The target is an SH2 domain-containing protein from Asteroidea, the starfish.

Target: MAKEIPAWYFGKVTKDVAHERLAGTMSGTFLVRDNETSRGSYVISMNDNGMVVDYDIRKTGRTLKIRDRDFADLDALIGYYQKYPLDTITLDTPCSKEGMPSPPISPSWHK

Starting nanobody: QVQLQESGGGLVQPGGSLRLSCAASGSSISGYYVGWYRQDPGKGRELVALIDTDGDTAYAGSVKGRFTISRDNAKNTVYLEMSSLKPEDTAVYYCNADSPADSPVDDDFWGQGTQVTVSS

Computed backbone of the complex, before any changes:
């Protein structure tokens, strides 16, 4: 069955692009991106009161780990932190995929 | 090492169709997750479609029902069939081949992109 990509999942975008997208957004605005150097791992980038903060999600066996907590998959992990604070605030609103300046002709990870 | 080359882009009218190809060389694409991304100056980069090694697919909400990703491992190629094209689909389309989380290979590969322009 075909699935829908979650609104918060941005895939292969760089830290710099993620931080640029989140600059000026409301606190609690977030996205999830692939870790640039570690397969099967992810990063949550979130605007926390005007500061963009990154949280590593690491693949550990068949689960995903963030801080001291394990989750079966990314949907479970994100759903949990939409209800319970990640440090001080929850993951509130997925970042909009619109309105960004163009990156270079080749994405930076092609280099 | 996998090398990817996109093709099939072009200029089409709204409502039109295109089929993009992502041809792999150097190694088999069969062991890779493949995604299509699009880059539009006014919208930034967007993940459009994914296909896993078993052929299971996922789509961005903006294209679901209009785009179909598929793979033909015998031809070492992944396709994106686009229909009901809209001006907002205008972008450079890139394919990405990424190893699964449990693979000993820790690299991914990108093509150079193919331009799709939807204009009256």
């Amino acid at each position: 069955m075909a699935k829908e990509i979650p609104a918060w999942y941005f895939g292969k975008v760089t830290k710099d692009v993620a931080h640029e997208r989140l600059a000026g957004t409301m606190s609690g605005t977030f996205l999830v991106r692939d870790n640039e150097t570690s397969r099967g791992s992810y990063v949550i980038s979130m605007n926390d009161n005007g500061m963009v903060v990154d949280y590593d999600i690491r693949k550990t066996g068949r689960t995903l780990k963030i801080r001291d907590r394990d989750f079966a998959d990314l949907d479970a992990l994100i759903g949990y932190y939409q209800k319970y604070p990640l440090d001080t605030i929850t993951l509130d609103t997925p970042c909009s995929k619109e309105g960004m300046p163009s990156p270079p002709i080749s994405p930076s990870w092609h280099k | 090492q996998v090398q990817l080359q996109e093709s099939g882009g072009g200029l089409v009218q709204p409502g039109g169709s295109l089929r993009l190809s992502c041809a792999a060389s150097g190694s088999s694409i069969s062991g890779y997750y493949v995604g299509w991304y699009r880059q539009d100056p006014g919208k930034g980069r967007e993940l459009v479609a994914l296909i896993d090694t078993d052929g299971d697919t996922a789509y961005a909400g903006s294209v679901k029902g209009r785009f179909t990703i598929s793979r033909d491992n015998a031809k070492n190629t992944v396709y994106l069939e686009m229909s009901s094209l809209k001006p907002e689909d205008t972008a450079v389309y890139y394919c990405n081949a990424d190893s699964p989380a449990d693979s000993p290979v820790d690299d991914d590969f990108w093509g150079q992109g193919t331009q799709v322009t939807v204009s009256s």

Nothing here was measured: the structures and the effects on binding are all computed predictions. Residues are numbered sequentially along each chain shown.

## Step 1: aspartate 98 to tyrosine, alanine 101 to phenylalanine

Both mutations lay in CDR3, the nanobody's third variable loop. Together they were predicted to weaken binding greatly, so the starting design remained the baseline. Asp98 had formed a salt bridge with target Lys12, and Ala101 had touched target Lys59. The variant had no reliable predicted pose, so its new contacts are unknown. A plausible reason is that neutral tyrosine could not replace the charge pairing with Lys12.

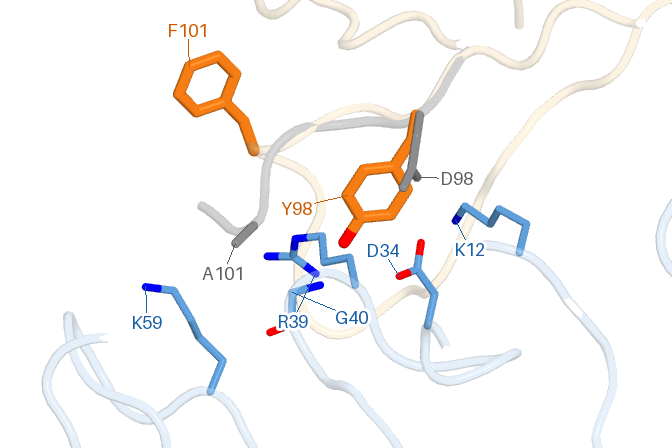
The variant is laid onto the starting pose, with old side chains gray, new Tyr98 and Phe101 orange, and target residues including Lys12 and Lys59 blue. Dashes in these pictures mark polar contacts in a single prediction; some don't hold up in repeat predictions, and the text doesn't count them.

## Step 2: threonine 57 to alanine, aspartate 106 to arginine

This pair, one mutation in CDR2 and one in CDR3, was predicted to strengthen binding, and both became part of the baseline. Residue 57 lost a backbone hydrogen bond with target Lys3. Asp106 had only skimmed target Thr37, Ser38 and Arg39. Arg106 lay against Arg39 and its side chain hydrogen-bonded to the backbone of Asn35, despite like charges nearby on Lys12 and Arg39. The longer, polar side chain may have helped, but the two mutations were not separated.

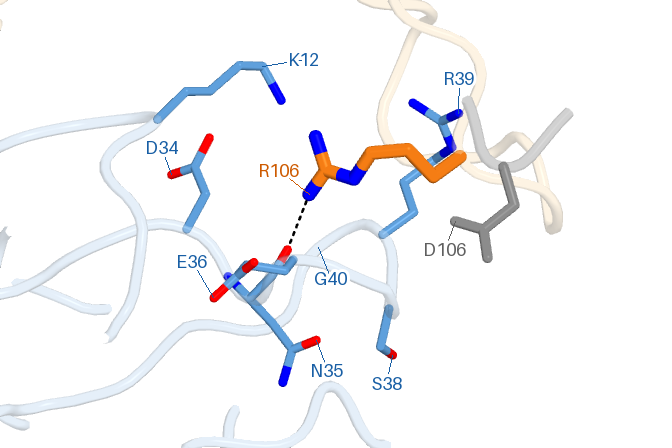
Aspartate 106 to arginine is shown beside target Lys12, Asn35 and Arg39.

## Step 3: tyrosine 32 to asparagine, tyrosine 59 to leucine, aspartate 108 to tryptophan

The calculation favored this trio, and all three mutations were carried forward. Residue 32, in CDR1, had no steady target contact before or after. In CDR2, Leu59 kept the contact with target Ala2 and the backbone hydrogen bonds with Lys3 and Ile5. The visible change was in CDR3: Asp108 had touched only Lys12, whereas Trp108 also reached Val13 and Glu36. Its larger aromatic surface may have contributed, though the trio was judged as a whole.

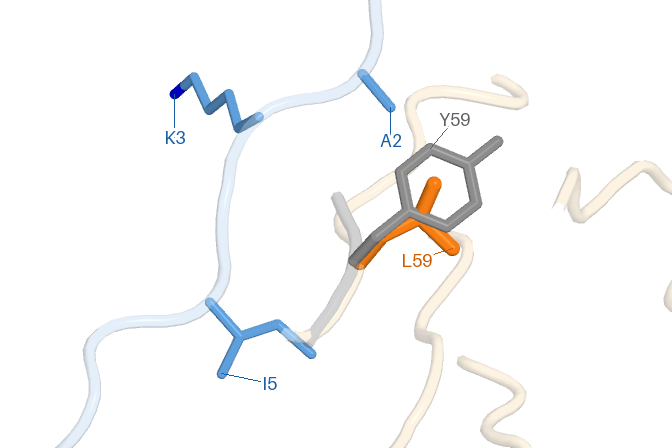
Tyrosine 59 to leucine is shown beside target Ala2, Lys3 and Ile5.

## Step 4: aspartate 98 to arginine, arginine 106 to leucine, tryptophan 108 to phenylalanine

These three CDR3 mutations were expected to hurt binding badly, and the baseline stood. In it, Asp98 paired with target Lys12 and Arg39, Arg106 formed a salt bridge with Asp34, and Trp108 covered Lys12, Val13 and Glu36. No dependable pose was predicted for the variant. One likely problem was Arg98, which would place a positive charge where Asp98 had met two positive target residues.

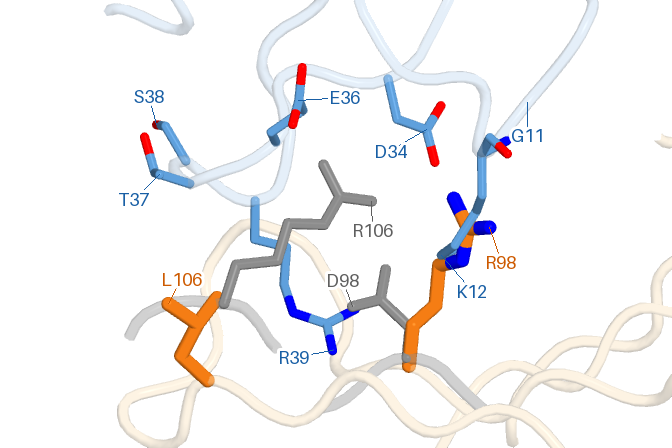
Aspartate 98 to arginine and arginine 106 to leucine are laid onto the baseline pose near target Lys12, Asp34 and Arg39.

## Step 5: arginine 106 to leucine, tryptophan 108 to phenylalanine

Without the mutation at 98, the other two from step 4 were still predicted to be harmful, but less severely, and the baseline was kept. This comparison links the extra damage in step 4 to Arg98. Leu106 still touched target Thr37 and Arg39 but lost the polar contacts with Asp34, Asn35 and Ser38. Phe108 touched only Lys12. Its smaller aromatic surface may partly explain the loss, although the whole pose also shifted.

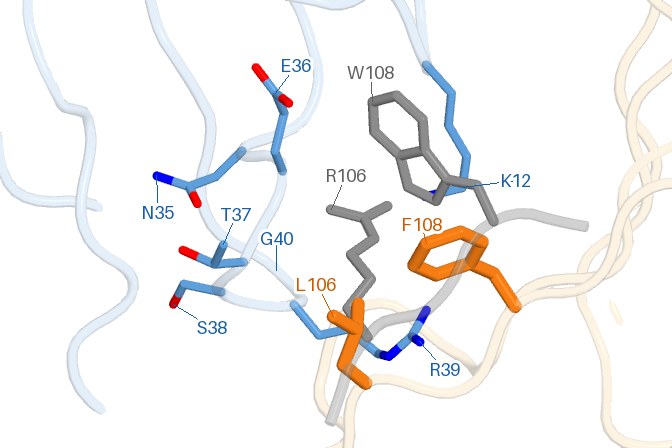
Arginine 106 to leucine and tryptophan 108 to phenylalanine are shown near target Lys12, Glu36 and Arg39.

## Step 6: leucine 59 to tyrosine, arginine 106 to leucine, tryptophan 108 to aspartate

This combination was predicted to weaken binding, leaving the baseline unchanged. Tyr59 kept every contact listed for Leu59. Leu106 lay against target Thr37, Ser38 and Arg39. Asp108 gained a salt bridge with Lys12 but gave up Val13 and Glu36. One inference is that this charge pair did not make up for the lost aromatic surface. The pose shifted too, so no single mutation can be blamed.

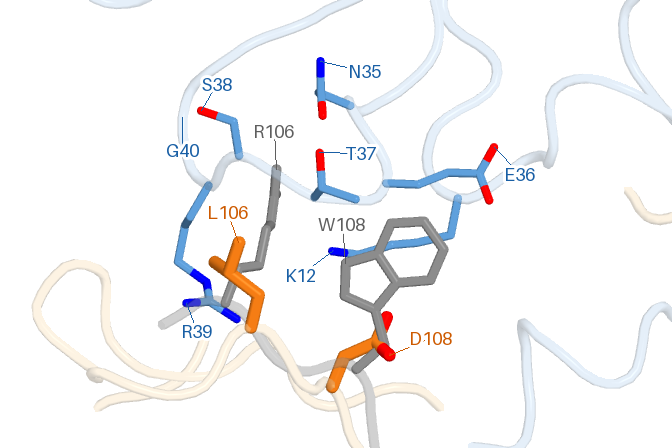
Arginine 106 to leucine and tryptophan 108 to aspartate are shown near target Lys12, Glu36 and Arg39.

## Step 7: alanine 58 to glutamate, tryptophan 108 to aspartate

The pair was disfavored by the calculation, and neither mutation was kept. Glu58, in CDR2, still touched target Lys3, as Ala58 had. Asp108 again exchanged the broad contact with Lys12, Val13 and Glu36 for a salt bridge with Lys12. Nearby, Arg106 lost its hydrogen bonds to the backbones of Asn35 and Ser38. The smaller surface of aspartate is a reasonable explanation, but glutamate 58 was never tested alone.

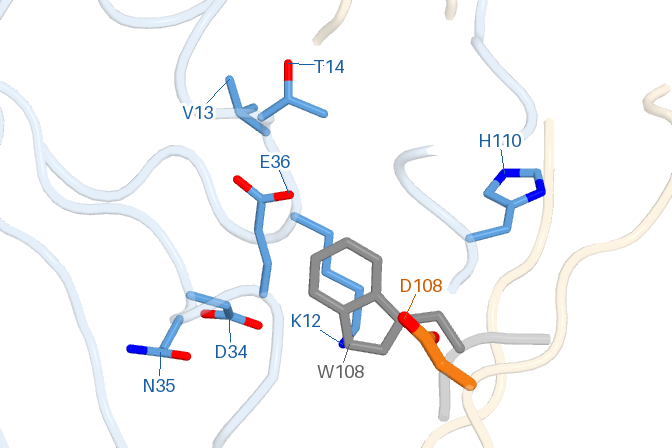
Tryptophan 108 to aspartate is shown near target Lys12, Val13 and Glu36.

## Step 8: leucine 50 to alanine, alanine 58 to glutamate, aspartate 98 to tryptophan

A large loss of binding was predicted, and the baseline stayed in place. Leu50, in CDR2, had rested against target Ile5 and Tyr9; Ala58 had touched Lys3; Asp98 had paired with Lys12 and Arg39. The variant could not be placed reliably. Tryptophan carries no charge to replace that of Asp98, which may have mattered, while alanine at 50 would offer less hydrophobic surface. The trial cannot divide the blame.

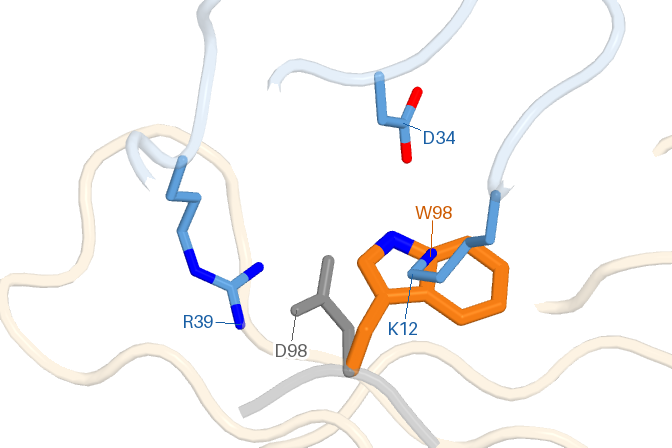
Aspartate 98 to tryptophan is laid onto the baseline pose near target Lys12, Asp34 and Arg39.

## Step 9: aspartate 98 to tyrosine, serine 99 to asparagine

These neighboring CDR3 mutations were predicted to be very harmful, so the baseline held. Asp98 had its salt bridges with target Lys12 and Arg39, while Ser99 hydrogen-bonded to Arg39 through both its backbone and its side chain. No trustworthy pose emerged for the variant. As in step 1, tyrosine 98 came with a large loss, consistent with a need for negative charge there, though it had a partner both times.

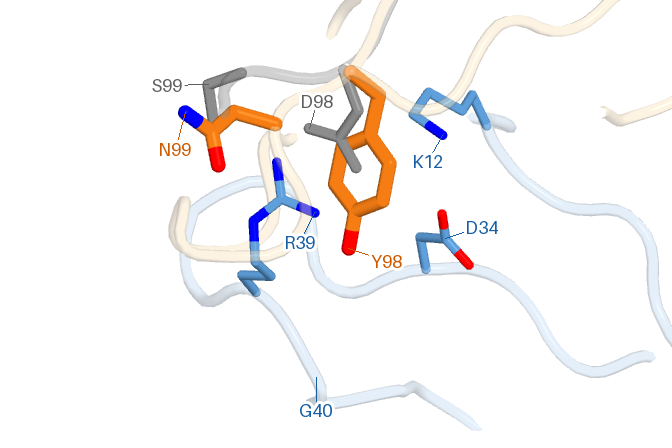
Aspartate 98 to tyrosine and serine 99 to asparagine are laid onto the baseline pose near target Lys12 and Arg39.

## Step 10: serine 99 to glutamine, arginine 106 to lysine

The calculation found this pair essentially neutral, and the baseline was not replaced. That is surprising given the contacts. Gln99 only grazed target Arg39, losing the hydrogen bonds of Ser99. Lys106 came near Glu36 alone, without Arg106's contacts to Asp34, Asn35, Thr37, Ser38 and Arg39. Asp98 also lost its salt bridge with Arg39. The contacts do not explain why binding was predicted to hold up.

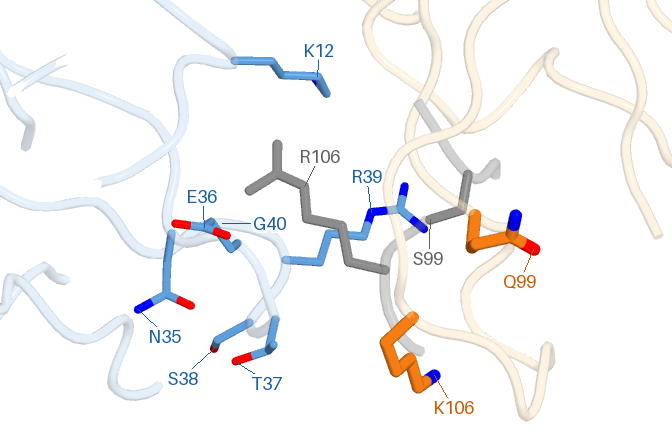
Serine 99 to glutamine and arginine 106 to lysine are shown near target Glu36, Ser38 and Arg39.

## Step 11: alanine 58 to phenylalanine, aspartate 98 to arginine

Binding was predicted to weaken drastically, and both mutations were dropped. Ala58 had made a small contact with target Lys3, and Asp98 had paired with Lys12 and Arg39. The variant again lacked a credible pose. Arginine 98 would replace attraction with repulsion beside those two positive residues, a plausible main cause. The contribution of the much bulkier phenylalanine 58 remains unknown.

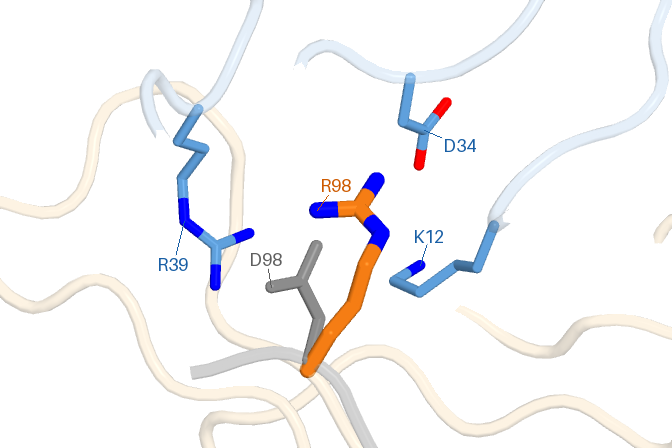
Aspartate 98 to arginine is laid onto the baseline pose near target Lys12, Asp34 and Arg39.

## Step 12: leucine 50 to phenylalanine, serine 99 to glutamate

This pair was expected to hurt binding, so the baseline did not change. Leu50 had rested against target Ile5 and Tyr9, but Phe50 held no steady contact with the target. Glu99 merely approached Arg39, with no salt bridge, and Asp98 lost its own salt bridge to Arg39. The larger phenylalanine may have suited the hydrophobic spot less well than leucine, but the glutamate could also have contributed.

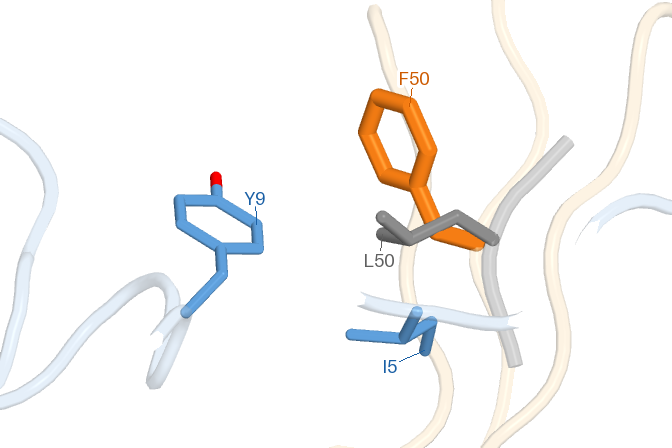
Leucine 50 to phenylalanine is shown beside target Ile5 and Tyr9.

## Step 13: leucine 59 to tyrosine, tryptophan 108 to aspartate

The two mutations were predicted to weaken binding, and the baseline was retained. Tyr59 matched Leu59's contacts with target Ala2, Lys3 and Ile5. Asp108 formed a salt bridge with Lys12 but no longer reached Val13 or Glu36. Ala57 also lost its backbone hydrogen bond with Lys3. Unlike step 6, this loss arose with Arg106 intact. The reduced surface at 108 is again a likely contributor.

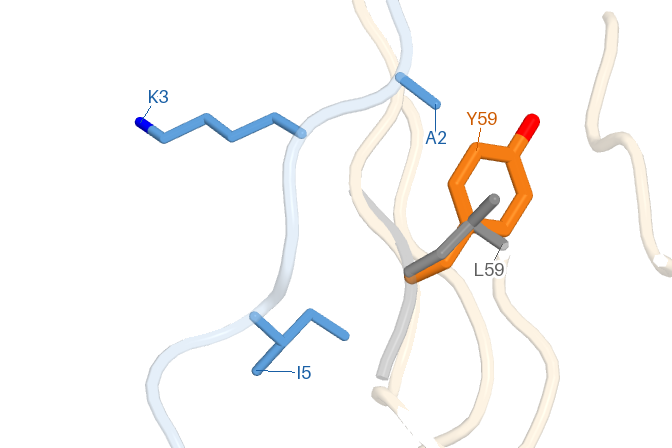
Leucine 59 to tyrosine is shown beside target Ala2, Lys3 and Ile5.

## Step 14: leucine 59 to lysine, tryptophan 108 to arginine

The calculation strongly disfavored this pair, and neither mutation entered the baseline. Leu59 had touched target Ala2, and Trp108 had spanned Lys12, Val13 and Glu36. No reliable pose was available for comparison. Both replacements added positive charge, one near Lys3 and the other near Lys12, so repulsion is a reasonable inference. Which mutation did more harm cannot be told.

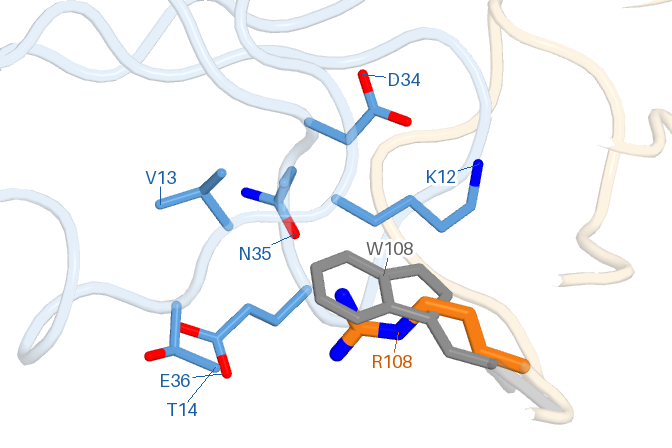
Tryptophan 108 to arginine is laid onto the baseline pose near target Lys12, Val13 and Glu36.

## Step 15: aspartate 98 to serine, serine 99 to glycine

A severe loss was predicted here as well, and the baseline survived. This time a pose was available. Ser98 scarcely met target Lys12 and had no salt bridge; Gly99 hardly met Arg39. Arg106 also lost its contact with Arg39 and its hydrogen bonds to the backbones of Asn35 and Ser38. Removing the negative charge at 98 probably mattered, although glycine 99 may have added to the damage.

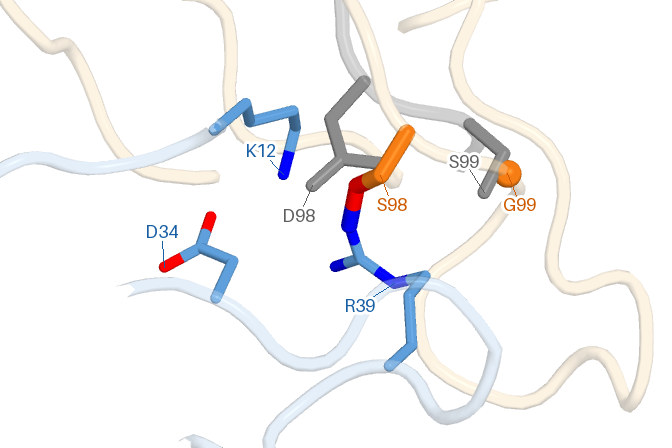
Aspartate 98 to serine and serine 99 to glycine are shown near target Lys12, Asp34 and Arg39.

## Step 16: leucine 50 to tryptophan, leucine 59 to alanine

These CDR2 mutations were predicted to be highly damaging, and the baseline was left as it was. Leu50 had covered target Ile5 and Tyr9, while Leu59 had touched Ala2 and shared backbone hydrogen bonds with Lys3 and Ile5. The variant's pose was too uncertain to read. A change in size at either position, larger at 50 or smaller at 59, could have disturbed the fit.

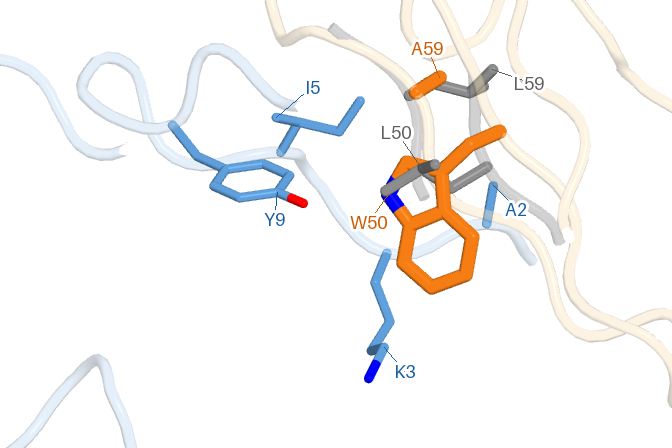
Leucine 50 to tryptophan and leucine 59 to alanine are shown near target Ala2, Ile5 and Tyr9.

## Step 17: tyrosine 33 to tryptophan, serine 99 to lysine

Binding was predicted to weaken, and the baseline remained. Tyr33, in CDR1, had touched target Arg39; Trp33 had no steady contact. Lys99 only brushed Glu36 and Arg39, replacing Ser99's hydrogen bonds to Arg39. Arg106 lost its contact with Thr37 and its hydrogen bonds to the backbones of Asn35 and Ser38. Positive charge at 99, close to Arg39, may have been unfavorable.

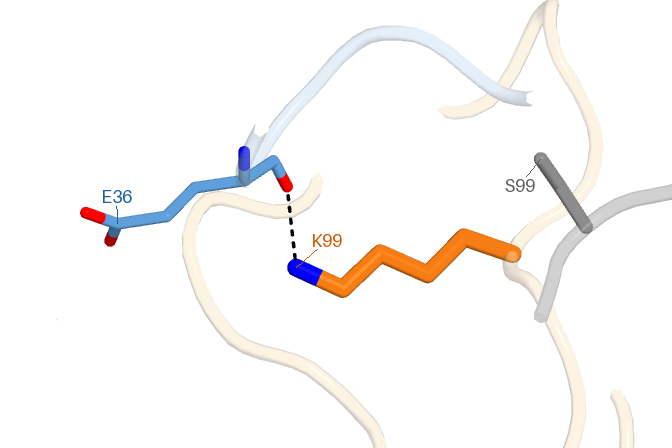
Serine 99 to lysine is shown near target Glu36, with the old binder laid onto the new pose.

## Step 18: tyrosine 33 to aspartate, arginine 106 to proline

This pair was predicted to strengthen binding, and both mutations joined the baseline. Asp33 lost Tyr33's contact with target Arg39. Pro106 rested against Thr37, Ser38 and Arg39, but without Arg106's salt bridge to Asp34 or its hydrogen bonds to Asn35 and Ser38. Asp98 also lost its salt bridge with Arg39. Proline removed a positive charge close to Lys12, which may have helped, but the contacts do not settle the matter.

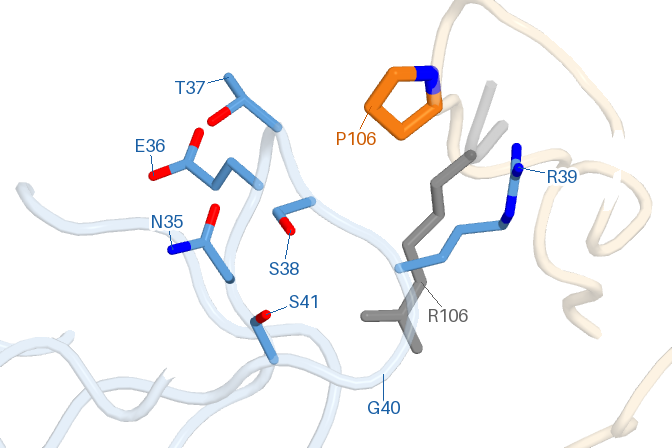
Arginine 106 to proline is shown near target Thr37, Ser38 and Arg39.

## What this target wants from a binder

The design from step 18 was the overall best, with predicted binding far stronger than the starting design's.

Final nanobody: QVQLQESGGGLVQPGGSLRLSCAASGSSISGNDVGWYRQDPGKGRELVALIDTDGDAALAGSVKGRFTISRDNAKNTVYLEMSSLKPEDTAVYYCNADSPADSPVPDWFWGQGTQVTVSS

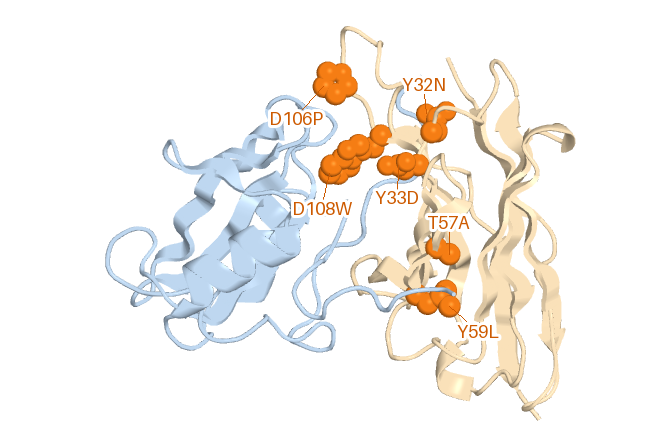
The final complex shows the target in pale blue and the binder in pale orange, with side chains that differ from the start as orange spheres.

The predictions most consistently favor a negative charge at binder position 98, facing target Lys12. Tyrosine, arginine, tryptophan and serine there all accompanied large losses, and steps 4 and 5 point most directly to arginine as harmful.

At 108, they favor tryptophan's broad aromatic surface across Lys12, Val13, Asp34 and Glu36. Phenylalanine, aspartate and arginine all appeared in weaker combinations, so a salt bridge to Lys12 alone looks insufficient.

In CDR2, leucine at 50 suits hydrophobic Ile5 and Tyr9; alanine, phenylalanine and tryptophan came only with losses. Leucine at 59 also looks suitable, while alanine and lysine accompanied large losses. Small alanine at 58 is the cautious choice.

Position 106 is more tolerant: arginine and proline each arrived with gains, and lysine with little change. Serine at 99 remains reasonable, though glutamine was tolerated alongside lysine 106.

Above all, the predictions advise against adding positive charge at 98 or 108, close to Lys12. Most mutations were tested together, so apart from the comparison at 98, these preferences remain tentative.